The target was the PASTA domain of the serine/threonine-protein kinase StkP from Streptococcus pneumoniae.

Target sequence: GKQSFQISNYVGRKSSDVIAELKEKKVPDNLIKIEEEESNESEAGTVLKQSLPEGTTYDLSKATQIVLTVAK

Starting nanobody (VHH), numbered sequentially along the chain: QVQLVESGGGMVQPGGSLRLSCAASGFTLGDYWMSWVRRAPGKGPEWVSDIFSSSGKTYYADSVKGRFTISRDNAKNTLYLQMNSLKPEDTALYYCVKQPVYGEDASASWGQGTQVTVSS

A model of the two together, with the target as the first chain:
């Protein structure tokens, strides 16, 4: 199996879909962190920000946390 | 338009220190998640560190924890990476990255990079 993948642009996507994608890519559940933020301009559940920039390599052999900021 | 200009790279011996700067223009740096990302020869881009916009909370890759410090100066609209105890493995082109925010730019903005070479 693959030991790495490139981080995609998750901003604007439903957090449930992004989490499912990350789990399918074998990111451990305990490394996916959700932080909530109030937003007047986006539907609840929308990813507003991501900690790892699009295009960076996620190495599955490392315990790198992925933080998603999600609209509530 | 967004511009990010990195500086402060150079050649240093193992154990040395460097301070990288990223001068930002076209946006208020303190309003965004900002990152340092590095690309070693023959490898893909590796995330190094974040500073979160409102909280100022910082995050680090395990490989640099305790050695690198991300910070910002909002009055100068500048992001910094203090790198101590440098190792040959830190040799890379270091990029400053502005993260996207929903309802604004849909993709990240990258600077041109500044080269850090750690060699005895």
């Amino acid at each position: 199996g693959k030991q790495s993948f490139q981080i995609s642009n998750y901003v604007g996507r439903k957090s449930s879909d992004v989490i499912a994608e990350l789990k399918e890519k074998k990111v451990p559940d305990n490394l996916i962190k959700i932080e909530e933020e109030e937003s007047n301009e986006s539907e609840a559940g929308t990813v507003l920000k991501q900690s790892l920039p699009e295009g960076t390599t996620y190495d599955l052999s490392k315990a790198t946390q992925i933080v998603l900021t999600v609209a509530k | 338009q967004v511009q990010l200009v990195e500086s402060g790279g150079g050649m240093v011996q193992p154990g040395g220190s460097l301070r990288l700067s990223c001068a930002a223009s076209g946006f208020t740096l303190g309003d965004y998640w900002m990152s340092w990302v590095r690309r070693a020869p023959g490898k893909g881009p590796e995330w190094v560190s974040d500073i979160f916009s409102s909280s100022g909370k910082t995050y680090y890759a395990d490989s640099v924890k305790g050695r690198f410090t991300i910070s910002r100066d909002n009055a100068k609209n500048t992001l910094y990476l203090q790198m101590n105890s440098l190792k040959p493995e830190d040799t890379a082109l270091y990029y400053c990255v502005k993260q996207p925010v929903y309802g604004e730019d849909a993709s990240a903005s990258w600077g041109q990079g500044t080269q850090v070479t750690v060699s005895s």

All structures were computed, and each effect reflects how a prediction model rated the interface, with nothing measured.

The first trial made A106D in the binder's CDR3. The starting design had no reliable placement on the target, so Ala106 had no assignable contacts. The mutant fared just as poorly in silico and also lacked a dependable pose, so the starting design remained the parent.

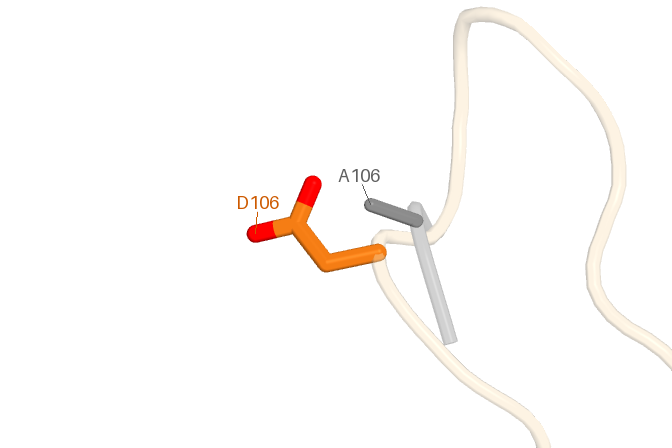
A106D is shown with the old side chain in gray and the new in orange, with no target residue (blue in the close-ups) near enough to draw. Dashes in these pictures mark polar contacts in a single prediction; the text goes by what most predictions agree on, which may be fewer bonds.

Trial 2 made V97Y, at a CDR3 valine whose partners were likewise undefined. The prediction was no better than the parent's. The larger aromatic side chain did not settle the nanobody on the target, and Val97 stayed.

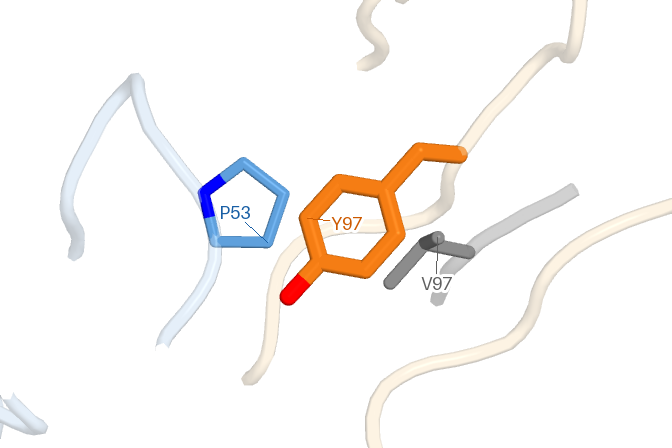
V97Y is shown beside the target's Pro53.

Trial 3 made Y59N in CDR2, where Tyr59 had no trustworthy contacts either. The computed result was equally poor. The placement remained uncertain, and the mutation was dropped.

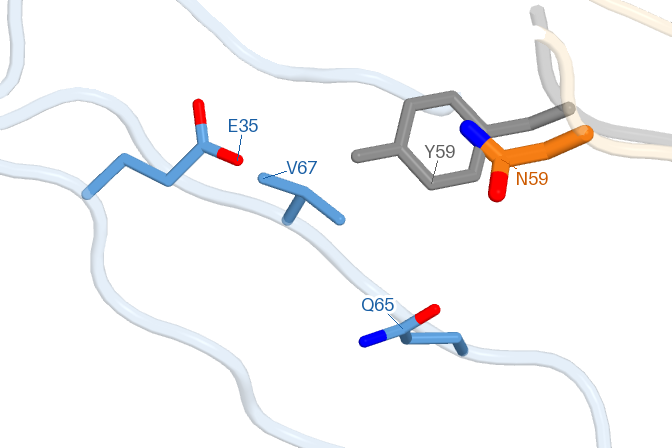
Y59N is shown with target residues Glu35, Gln65 and Val67.

Trial 4 made W33D in CDR1, replacing a tryptophan with no established partners. The result was a large predicted gain, and this design became the parent. The nanobody now had a defined pose, with Asp33 lying against the target's Lys49 and forming a salt bridge to it. That charge pairing probably helped fix the orientation.

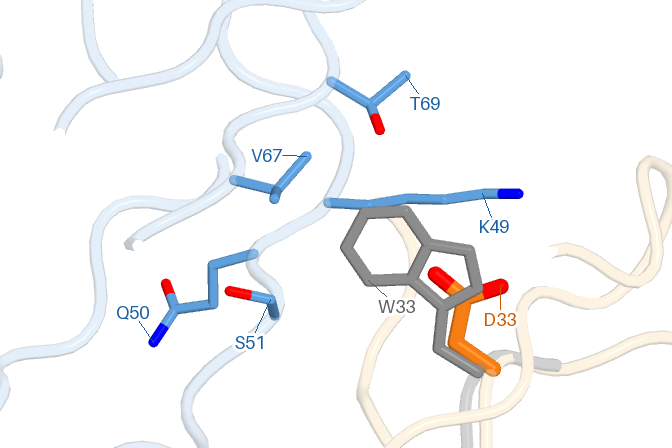
W33D is shown with target residues Lys49, Gln50, Ser51, Val67 and Thr69.

Trial 5 made Y102S in CDR3. Tyr102 had rested against the target's Val11, Gly12, Ser42, Thr46 and Leu48, with a backbone-to-backbone hydrogen bond to Leu48. The mutation was computed to be about neutral and was not kept. Ser102 still touched Leu48 and hydrogen-bonded to Ser42, while contacts shifted elsewhere, including a new hydrogen bond from the binder's Trp47 to the target's Ser51 backbone. These additions may have offset the lost packing.

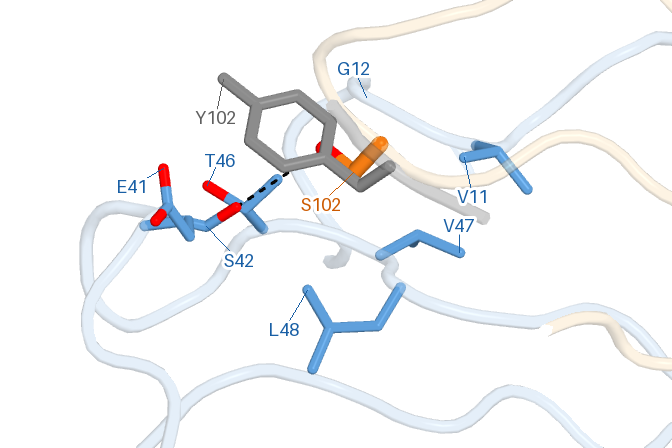
Y102S is shown with target residues including Val11, Gly12, Ser42, Thr46 and Leu48.

Trial 6 made A106G, at an alanine whose backbone hydrogen-bonded to the target's Asn9. Predicted binding hardly moved, and the parent stayed. Gly106 only grazed Asn9, so that bond was perhaps worth little, or was balanced by small rearrangements around the binder's Trp47 and Phe52.

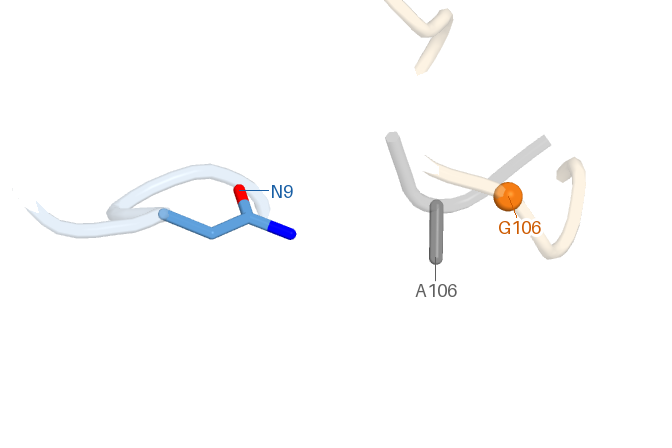
A106G is shown beside the target's Asn9.

Trial 7 made Q99L/A106S in CDR3. Gln99 had hydrogen-bonded to the target backbone at Gln50 and Ser51 and leaned on Pro53, while Ala106 made its backbone bond to Asn9. The double mutant was expected to be a much stronger binder and became the parent. Leu99 packed against Ser51 and Pro53, Ser106 kept the Asn9 bond, and the binder's Val101 gained contact with the target's Lys49. Nonpolar packing beside the proline ring plausibly paid better than hydrogen bonds that had to compete with water, although this trial alone could not divide the credit.

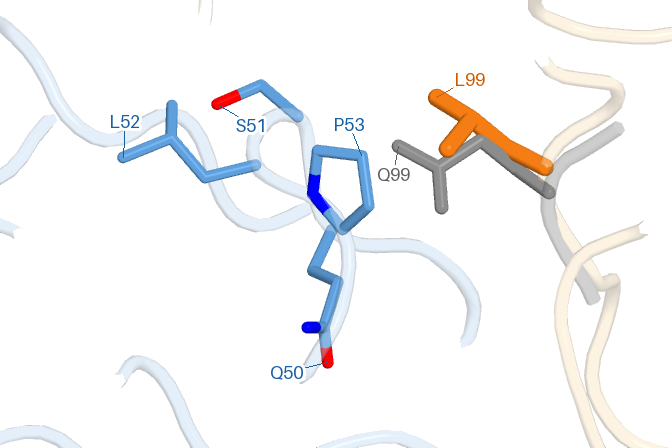
Q99L is shown with target residues Gln50, Ser51, Leu52 and Pro53.

Trial 8 made S106G, at the serine whose backbone bonded to the target's Asn9. The design performed about as well as the parent in silico, and Ser106 was retained. Gly106 made the same bond, suggesting that the side chain mattered little in this parent.

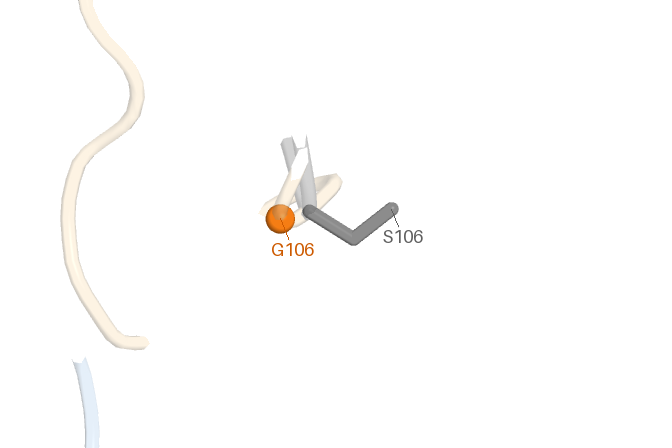
S106G is shown with no target residue near enough to draw.

Trial 9 made K57H/L99V. Lys57 in CDR2 had formed a salt bridge with the target's Glu35 while lying near the like-charged Lys33, and Leu99 had covered the target's Ser51 and Pro53. The pair was computed to be strongly unfavorable and was discarded. No reliable pose remained. Valine may have been too short to replace leucine, or losing the salt bridge may have hurt, but the two effects were not separated.

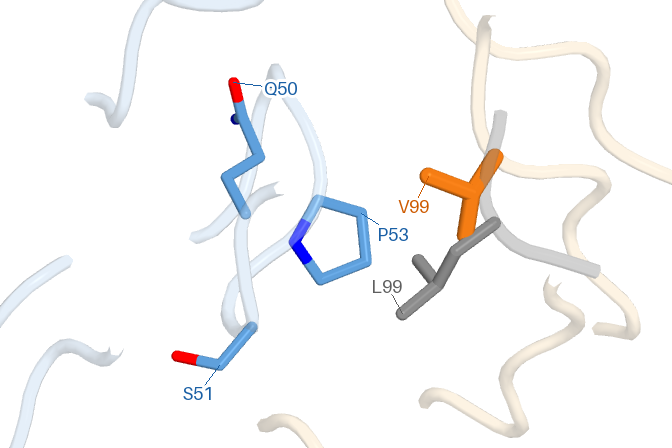
L99V is shown with target residues Gln50, Ser51 and Pro53.

Trial 10 made D33W, restoring the original residue in place of the aspartate paired with the target's Lys49. This design outperformed the parent in silico and replaced it. Trp33 spread across the target's Lys49, Gln50, Ser51 and Thr69. With Leu99 and Ser106 present, broad packing by the ring was apparently worth more than the salt bridge. The preference seen in trial 4 had reversed, showing that the better residue here depended on CDR3.

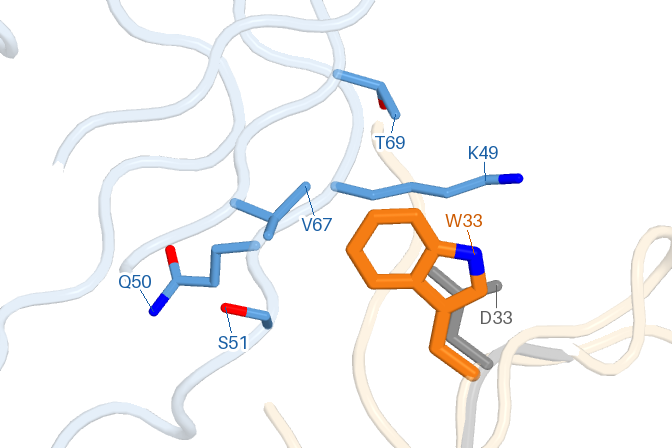
D33W is shown with target residues Lys49, Gln50, Ser51, Val67 and Thr69.

Trial 11 made W33Q/Y102D. Trp33 had covered the patch just described, and Tyr102 had contacted the target's Val11, Gly12, Ser42, Thr46 and Leu48. A large predicted loss followed, and the parent stood. The nanobody could no longer be placed with confidence. Both positions had accepted a smaller polar residue before, so removing both rings from this parent, or putting a charge at 102, was only a possible explanation.

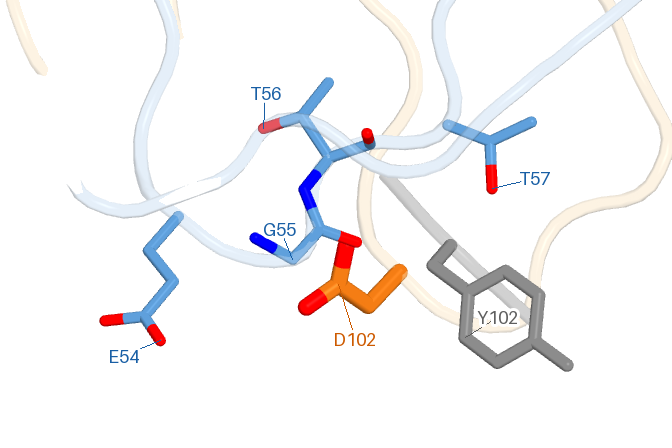
Y102D is shown with the old binder overlaid on the new pose, near target residues Glu54, Gly55, Thr56 and Thr57.

Trial 12 made D50Y in CDR2, where Asp50 had sat against the target's Ser51. The mutant was expected to be a far weaker binder and was set aside. Its pose was uncertain, possibly because a tyrosine could not fit where the binder's Trp33, Phe52 and Leu99 already surrounded that serine.

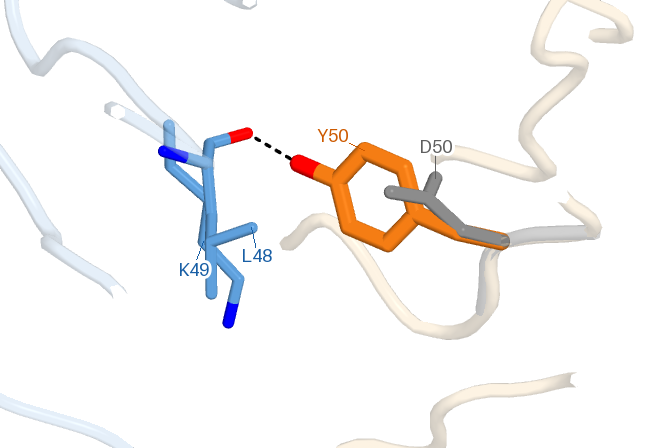
D50Y is shown with the old binder overlaid on the new pose, near target residues Leu48 and Lys49.

Trial 13 made S35L/F52N. Ser35 in CDR1 had only brushed the target's Ser51 and Pro53, while Phe52 in CDR2 had packed against its Ser51 and Val67. The design underperformed badly in silico and was not carried forward. With no credible pose to inspect, crowding by leucine and loss of the aromatic ring both remained plausible causes.

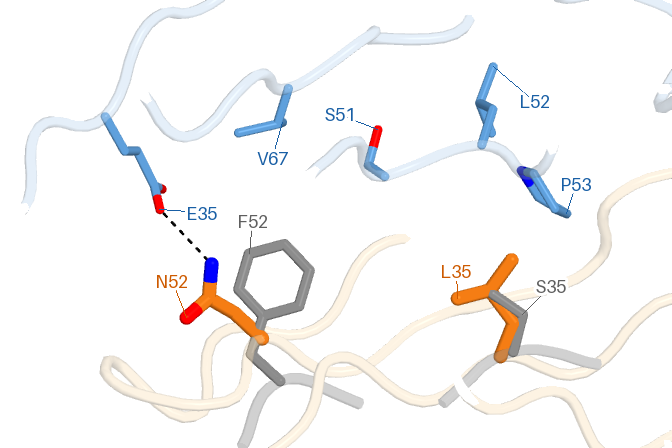
S35L/F52N is shown with target residues Glu35, Ser51, Leu52, Pro53 and Val67.

Trial 14 made L99Q/A108S in CDR3. Leu99 had lain on the target's Ser51 and Pro53, and the Ala108 backbone had hydrogen-bonded to the target's Glu54. The combination was computed to be highly unfavorable, so the parent was kept. Gln99 touched Pro53 and regained its bonds to the Gln50 and Ser51 backbone, while Ser108 made only glancing contact with Pro53 and Glu54. Either mutation could have been responsible.

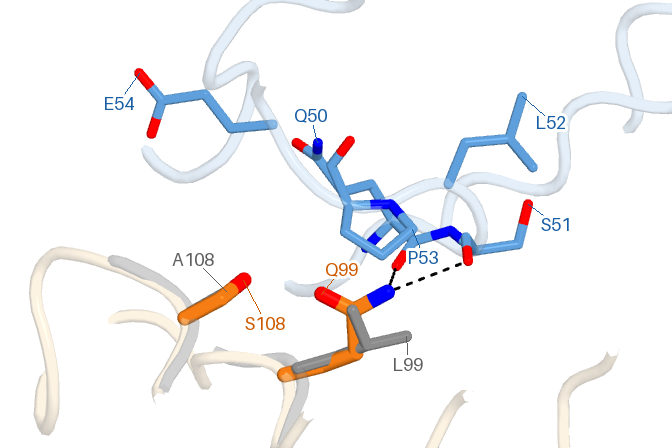
L99Q/A108S is shown with target residues Gln50, Ser51, Leu52, Pro53 and Glu54.

Trial 15 made L99Q alone, again replacing the leucine on the target's Ser51 and Pro53. The predicted loss was large, and Leu99 stayed. Gln99 once more bonded to the target backbone, and among other shifts the binder's Tyr102 lost contact with the target's Val11. Isolating the mutation supported leucine as the main source of the gain in trial 7: this site seemed to reward nonpolar packing over added hydrogen bonds.

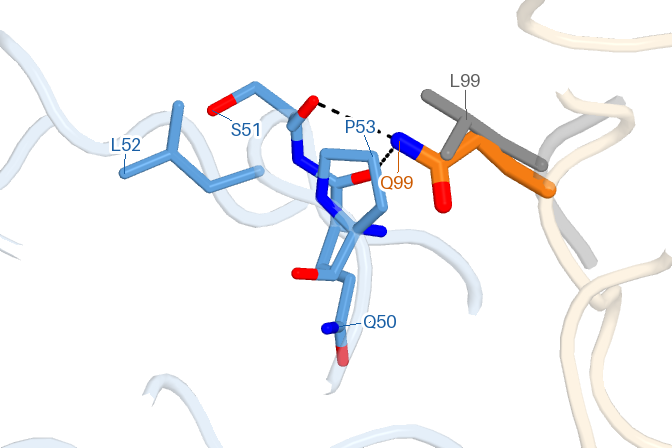
L99Q is shown with target residues Gln50, Ser51, Leu52 and Pro53.

The best design overall came from trial 10 and differed from the start only by Q99L/A106S. It had a confidently modelled interface and was expected to be a much stronger binder than the starting nanobody.

Final sequence: QVQLVESGGGMVQPGGSLRLSCAASGFTLGDYWMSWVRRAPGKGPEWVSDIFSSSGKTYYADSVKGRFTISRDNAKNTLYLQMNSLKPEDTALYYCVKLPVYGEDSSASWGQGTQVTVSS

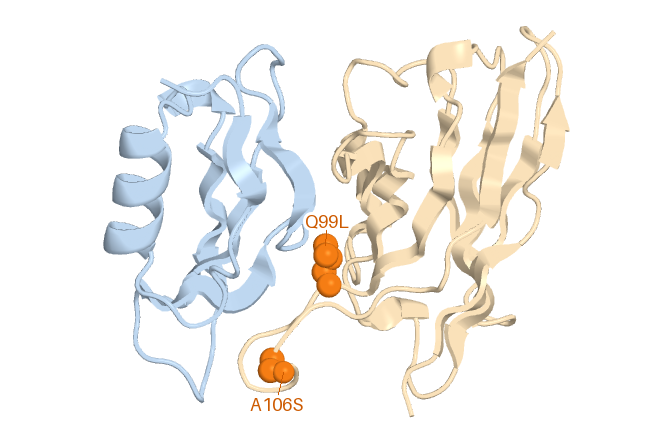
The final complex is shown with the target in pale blue, the binder in pale orange and the side chains that differ from the start as orange spheres.

The predictions favored a binder that covered the target from Leu48 to Pro53. The clearest preference was for leucine at binder position 99, against the target's Ser51 and Pro53. With Leu99 and Ser106 present, tryptophan was preferred at 33, although aspartate had done far better with the original CDR3. Asp50 and Phe52 also met the target's Ser51, Val97 its Pro53, and Val101 its Lys49. Tyr102 reached the target's patch around Leu48, where serine had served about as well in an earlier parent.

At the edges, binder positions 106 and 108 used their backbones to bond to the target's Asn9 and Glu54, and glycine was tolerated at 106. Framework residues Val37, Pro45 and Trp47 added packing, and Glu46 paired with the target's Lys62, but none was tested by mutation.

The predictions argued against glutamine at 99 and a bulky tyrosine at 50, and against K57H/L99V, W33Q/Y102D and S35L/F52N as pairs. They favored keeping a compact residue at 50, with leucine and aromatic side chains packed around the target's Ser51.